# A nanobody against a Bacteroidota four-helix bundle

The surface this nanobody covers is made of helices and a short loop, with charged side chains scattered among a few hydrophobic ones. It belongs to our target, a four-helix bundle protein from Bacteroidota.

Target sequence: MINFENNPLLQKTVQFSLDIIEYCELLDEKRKFVISNQLLRSATSIGANAFEAQNPHSRKDFINKIKIAAKEVEETKYWLFLCKHATSYPFNDKLELQITEIGKIIYKILSTSLSKDNPNNI

Starting nanobody: ELQLVESGGGLVQAGGSLTVSCAASGRTISSLEMGWSRQAPGKERELVAVIRDIDRNLYADTVKGRFTISRDNAKNTLYLQMNSLKPEDTAMYYCAASKRRSSVFDYWGQGTQVTVSG

Backbone model:
């Protein structure tokens, strides 16, 4: 059972994923299928990996899930940048605020985890 | 049809505070995602704050800790409390609302000018 109480990363990634789903539905209405598909995959993968990290098999597994989430944050930022600047694309700057906040949380978790886990077994 | 009218802008000294308001008519705002954006001359519009009924408010890093978004459902009015104002906060401030959950802002006001001197 996944617990959202007092877990800002899970709360924010779920809300972001839901907002992205709705945004991608709008992109599909505007026939922007290729970018919509790419954005949907990368954006929802952030939350998926954060969810898996809540029940890790080991500390190494936790760090790996967070690393994957971080990679998906960067890819998602790229797709959102294209959506913001592409002609005829609707865009809500809220999505950029959300991904920026999520990214800060993820990178802080990763930095803290790698700092404490400096045993050369990463 | 939802209409949004901003008010409360003006001239304020750096370090001061100001509250801008957005009166909504034609529809209740209690379940809508709403926000404040600002635009300084020659710059792109910047979303500064978002409020919705189901999660925490969002703020741009440039205003976090200084600005507070809120709404009064009985008055059908959205607010932005701005504290510790800086000259960089000088801009036209726009109220916006979305019909749909978080997709785009569909409705915009005409804006209210905030000028920070100092």

All structures and binding effects here are inferred by computation, not observed. Numbering is sequential along each chain, with no antibody scheme, and residues are the nanobody's unless assigned to the target. The starting sequence, our first working design, has no reliable modelled pose.

## Trial 1: V to A at position 50, R to Y at 100, V to L at 104

These swaps are predicted to be deleterious and are dropped. They shrink a CDR2 side chain, remove a CDR3 charge and add hydrophobic bulk nearby. Neither design docks convincingly, so contacts offer no explanation.

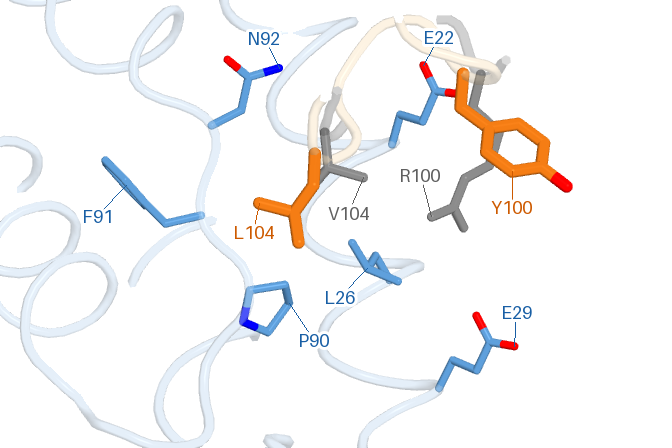
The swaps at 104 and 100 (old side chains gray, new orange) near target E22, L26 and P90 (blue). In every panel, a dashed line is a polar contact in that particular model; the description keeps to bonds found in a majority of the models.

## Trial 2: R to Y at position 56, L to I at 58

The modelled interaction gets stronger, and this becomes the working design. A defined pose emerges, with CDR2's Y56 against target K12 and Q15, and I58 against target L97 and Q98. Removing a positive charge beside a lysine may help, as may isoleucine's shape, but the two effects are inseparable here.

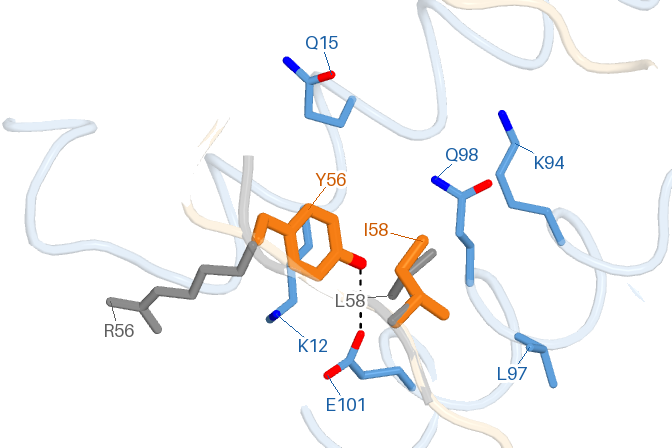
The swaps at 58 and 56 near target K12, Q15, L97 and Q98.

## Trial 3: I to N at position 58, R to S at 101

This pair is predicted to destabilize the complex greatly and is discarded. The pose becomes uncertain. R101 only grazes the target in the working design, so I suspect the polar asparagine, which replaces a hydrophobic partner for target L97.

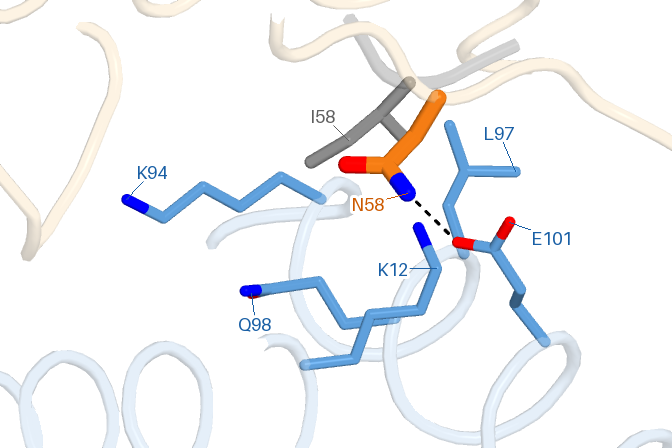
I to N at position 58 near target K94, L97 and Q98.

## Trial 4: E to Y at position 33, S to D at 102

The variant is much less likely to bind, by the model. Tyrosine cannot reproduce the salt bridge from CDR1's E33 to target K94. Aspartate brings negative charge to a position whose backbone hydrogen-bonds to target E22 and K94, and may repel the glutamate. Either could explain why no dependable pose remains.

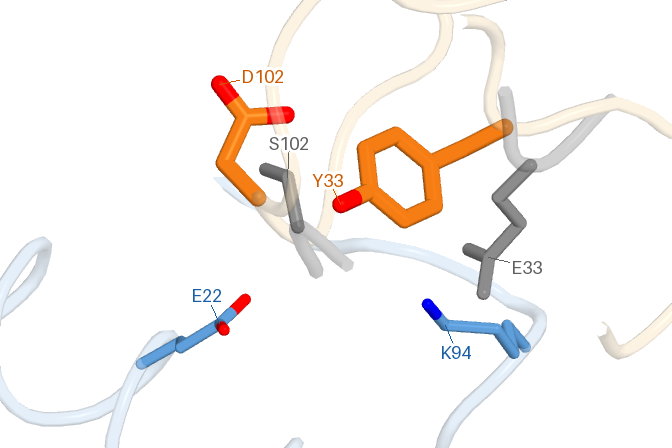
The swaps at 102 and 33 near target E22 and K94.

## Trial 5: S to D at position 102, F to S at 105

The result is inferior by the score, and its placement is unresolved. Aspartate again enters near target E22, while serine removes the ring resting on target N92. Repulsion and lost packing are both plausible costs.

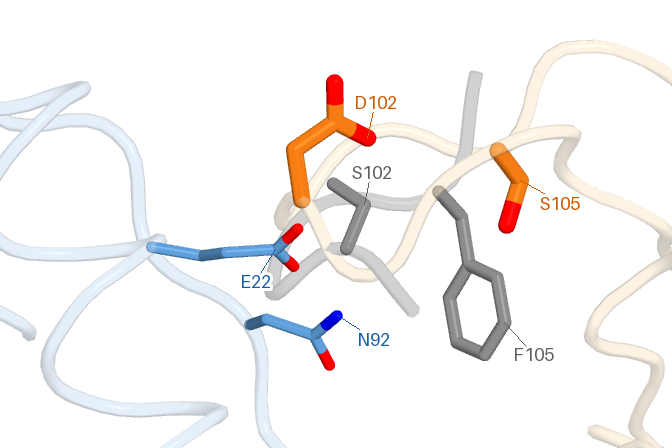
The swaps at 102 and 105 near target E22 and N92.

## Trial 6: I to H at position 58, F to Q at 105

The modelled interaction gets far weaker. Two hydrophobic side chains, one on target L97 and Q98 and the other on target N92, turn polar together. The nanobody no longer settles into place, perhaps for want of that packing.

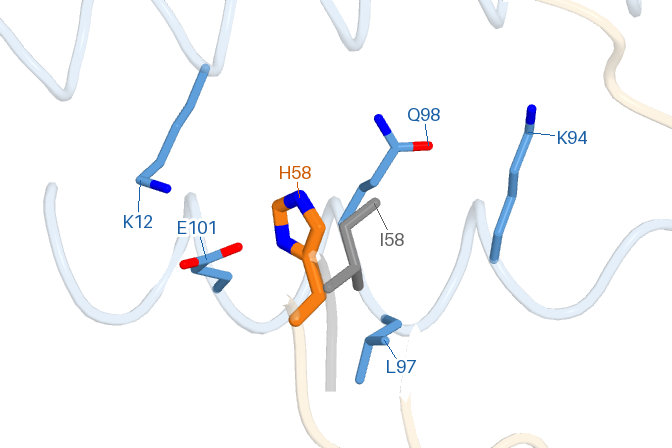
I to H at position 58 near target L97 and Q98.

## Trial 7: I to N at position 58, S to H at 103

These swaps are predicted to be strongly deleterious, leaving no clear pose. In the working design, S103 lies against target Y23 and hydrogen-bonds to target N92 and the backbone of target D19. Histidine may be too large there, though N58 could also be responsible.

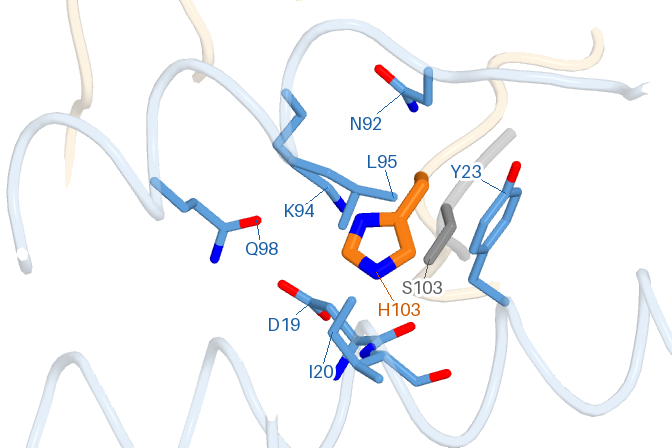
S to H at position 103, overlaid on the earlier pose, near target D19, Y23 and N92.

## Trial 8: E to N at position 33, S to G at 102

Binding is less likely, by the model, and the docking is ambiguous. Asparagine lacks the charge that pairs with target K94. Glycine could retain the backbone hydrogen bonds of S102, but may loosen CDR3.

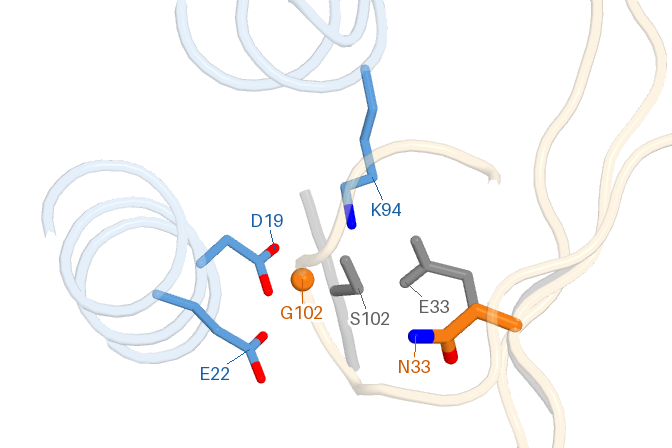
The swaps at 102 and 33, overlaid on the earlier pose, near target D19, E22 and K94.

## Trial 9: T to P at position 28, Y to S at 56

The pair is predicted to destabilize the complex, so trial 2 still supplies the working design. No trustworthy pose results. Serine may be too short to reach target K12 and Q15. T28 has no lasting target contact, but proline could reshape CDR1.

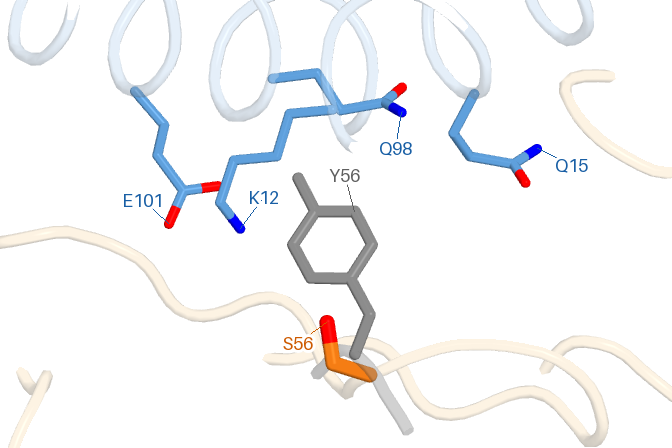
Y to S at position 56 near target K12 and Q15.

## Trial 10: Y to Q at position 56, R to S at 101, F to Y at 105

This combination is far superior by the score, and all three swaps carry forward. Q56 replaces ring packing with a hydrogen bond to target K12. S101 trades glancing contacts for a hydrogen bond to target E22, and Y105 keeps a ring on target N92.

Elsewhere, E33 gains a hydrogen bond to target N92 and escapes the like charge of target D19. D55 now approaches that acid while resting on target Q15, and S103 leaves target Y23. Better polar pairing may explain the gain, but no single swap can claim it.

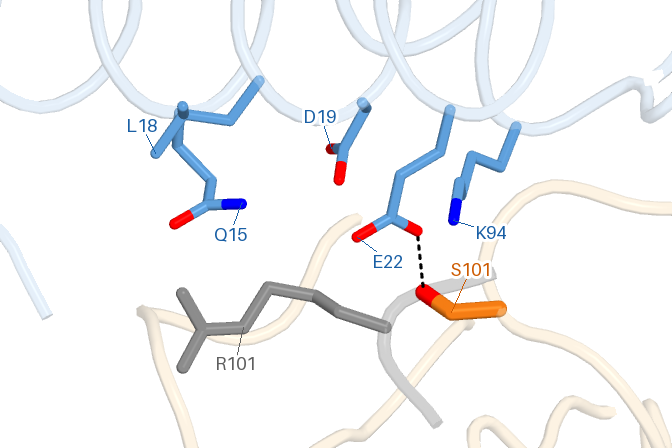
R to S at position 101 near target D19 and E22.

## Trial 11: I to S at position 54, R to L at 100

The modelled interaction becomes much weaker, and neither swap is kept. Position 54 only brushes target Q15 either way. R100, however, forms salt bridges with target E25 and E29 and lies along target L26, whereas leucine holds no steady contact. That loss seems the likelier cause, and S102 also loses its hydrogen bond to target K94.

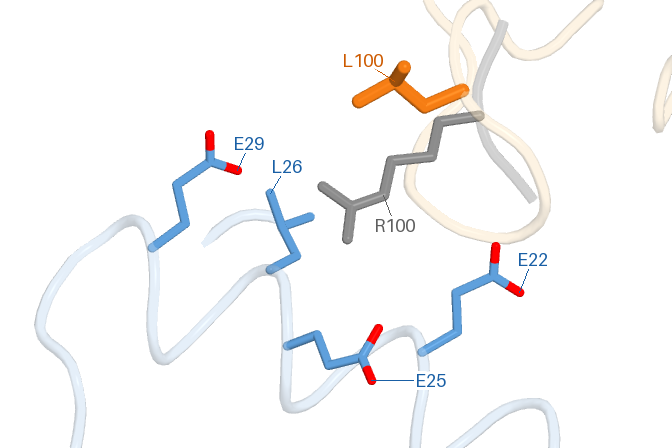
R to L at position 100 near target E25, L26 and E29.

## Trial 12: S to R at position 101, V to P at 104

Together these are predicted to stabilize the complex, and both enter the working design. The restored R101 exchanges serine's hydrogen bond to target E22 for a salt bridge with target D19. P104 keeps valine's contact with target P90, loses target F91 and may stiffen the loop. Q56 also reaches target Q11, and A60 meets target L97. Charge pairing, rigidity or both could contribute.

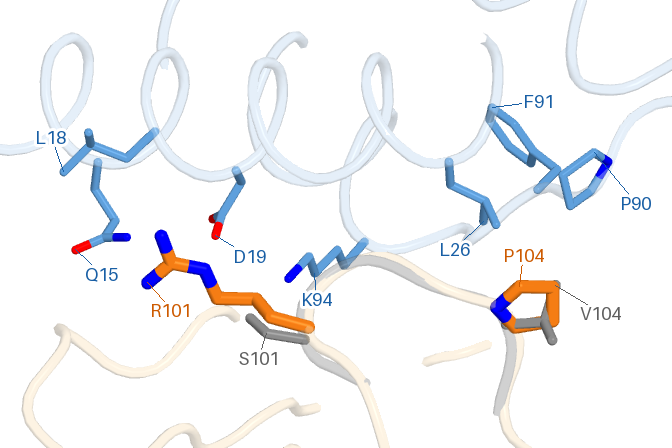
The swaps at 101 and 104 near target D19, P90 and F91.

## Trial 13: E to T at position 33, R to S at 52, R to K at 100

The trio is predicted to be highly deleterious. T33 gives up the salt bridge to target K94, and S52 the one to target D19. K100 stays positive but merely rests on target E22, without arginine's bridges to target E22 and E29. The loss of ion pairs across all three loops probably accounts for the drop.

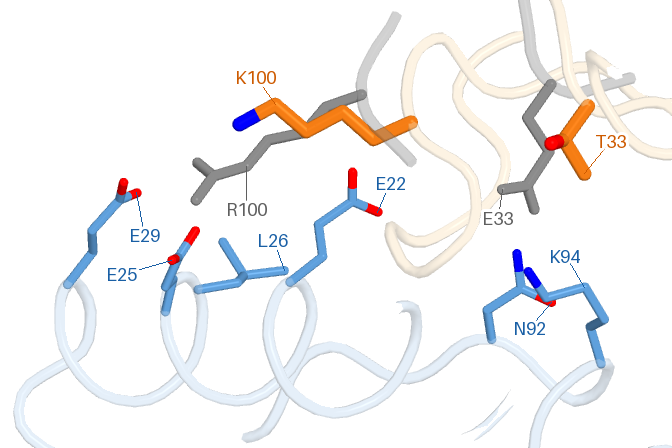
The swaps at 100 and 33 near target E22, E29 and K94.

## Trial 14: E to D at position 33, Y to W at 105

By the score, this variant is inferior. The shorter D33 keeps the salt bridge to target K94 but loses the packing there and the hydrogen bond to target N92. W105 also leaves target N92, hydrogen-bonding to target D93 and leaning on target K94. The new contacts apparently fail to compensate.

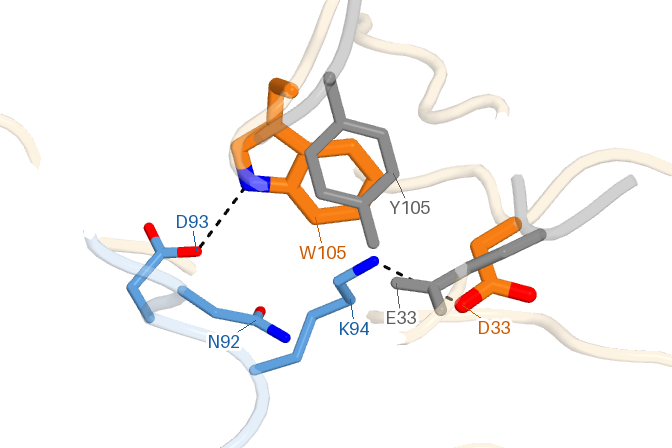
The swaps at 33 and 105 near target N92, D93 and K94.

## Trial 15: D to I at position 55, R to Y at 100, S to T at 103

The model finds this design far less likely to bind and cannot place it reliably. Isoleucine removes a like charge near target D19, but tyrosine forfeits the salt bridges of R100, and threonine adds a branch where the backbone bonds to target N92. Any relief seems outweighed.

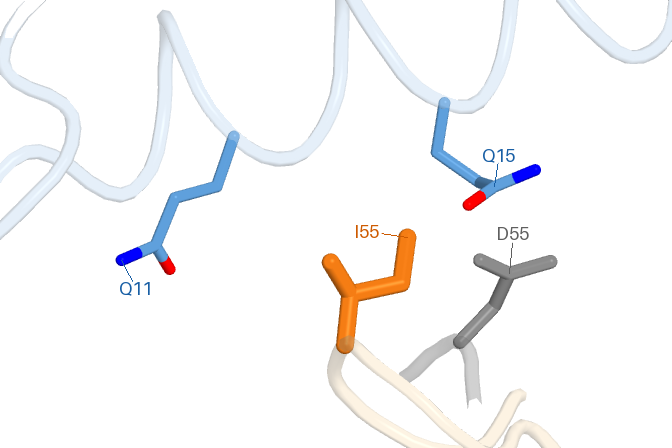
D to I at position 55 near target Q11 and Q15.

## Trial 16: R to E at position 52, S to G at 102

These swaps are predicted to destabilize the complex severely. E52 pairs with target K94 and hydrogen-bonds to target Q15, but confronts target D19 with a like charge where arginine makes a salt bridge. G102 only skims the surface, losing serine's packing on target Y23 and hydrogen bonds to target D19 and K94. Both changes plausibly hurt.

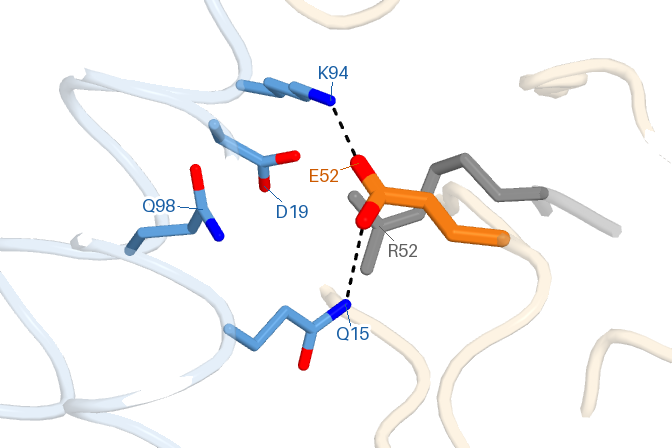
R to E at position 52 near target Q15, D19 and K94.

## The final design and what the target wants

The best design is that of trial 12, far superior to the start by the score, with a confidently predicted interface. Its net changes are Q56, I58, P104 and Y105.

Final nanobody: ELQLVESGGGLVQAGGSLTVSCAASGRTISSLEMGWSRQAPGKERELVAVIRDIDQNIYADTVKGRFTISRDNAKNTLYLQMNSLKPEDTAMYYCAASKRRSSPYDYWGQGTQVTVSG

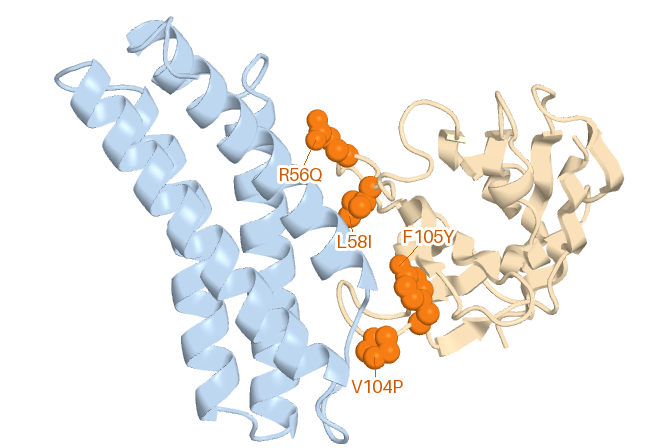
The final complex, target pale blue and nanobody pale orange, with side chains that differ from the start as orange spheres.

The predictions favor matching the target's charges locally: arginines at 52 and 101 for target D19, arginine at 100 for target E22 and E29, and glutamate at 33 for target K94 and N92. Framework D61 and K64 add salt bridges to target K104 and E101, respectively.

They also favor hydrophobic packing around target K94 and L97, supplied by L47, V50, I58 and A60, and a long polar side chain at 56 for target Q11 and K12. In CDR3, the preferred pattern is small hydrogen-bonding serines at 102 and 103, proline at 104 against target P90, and a single aromatic ring at 105 against target N92.

The model argues against polar residues at 58, removing the charges at 33, 52 or 100, and glycine or aspartate at 102. Every trial combines swaps, so each of these preferences remains an inference.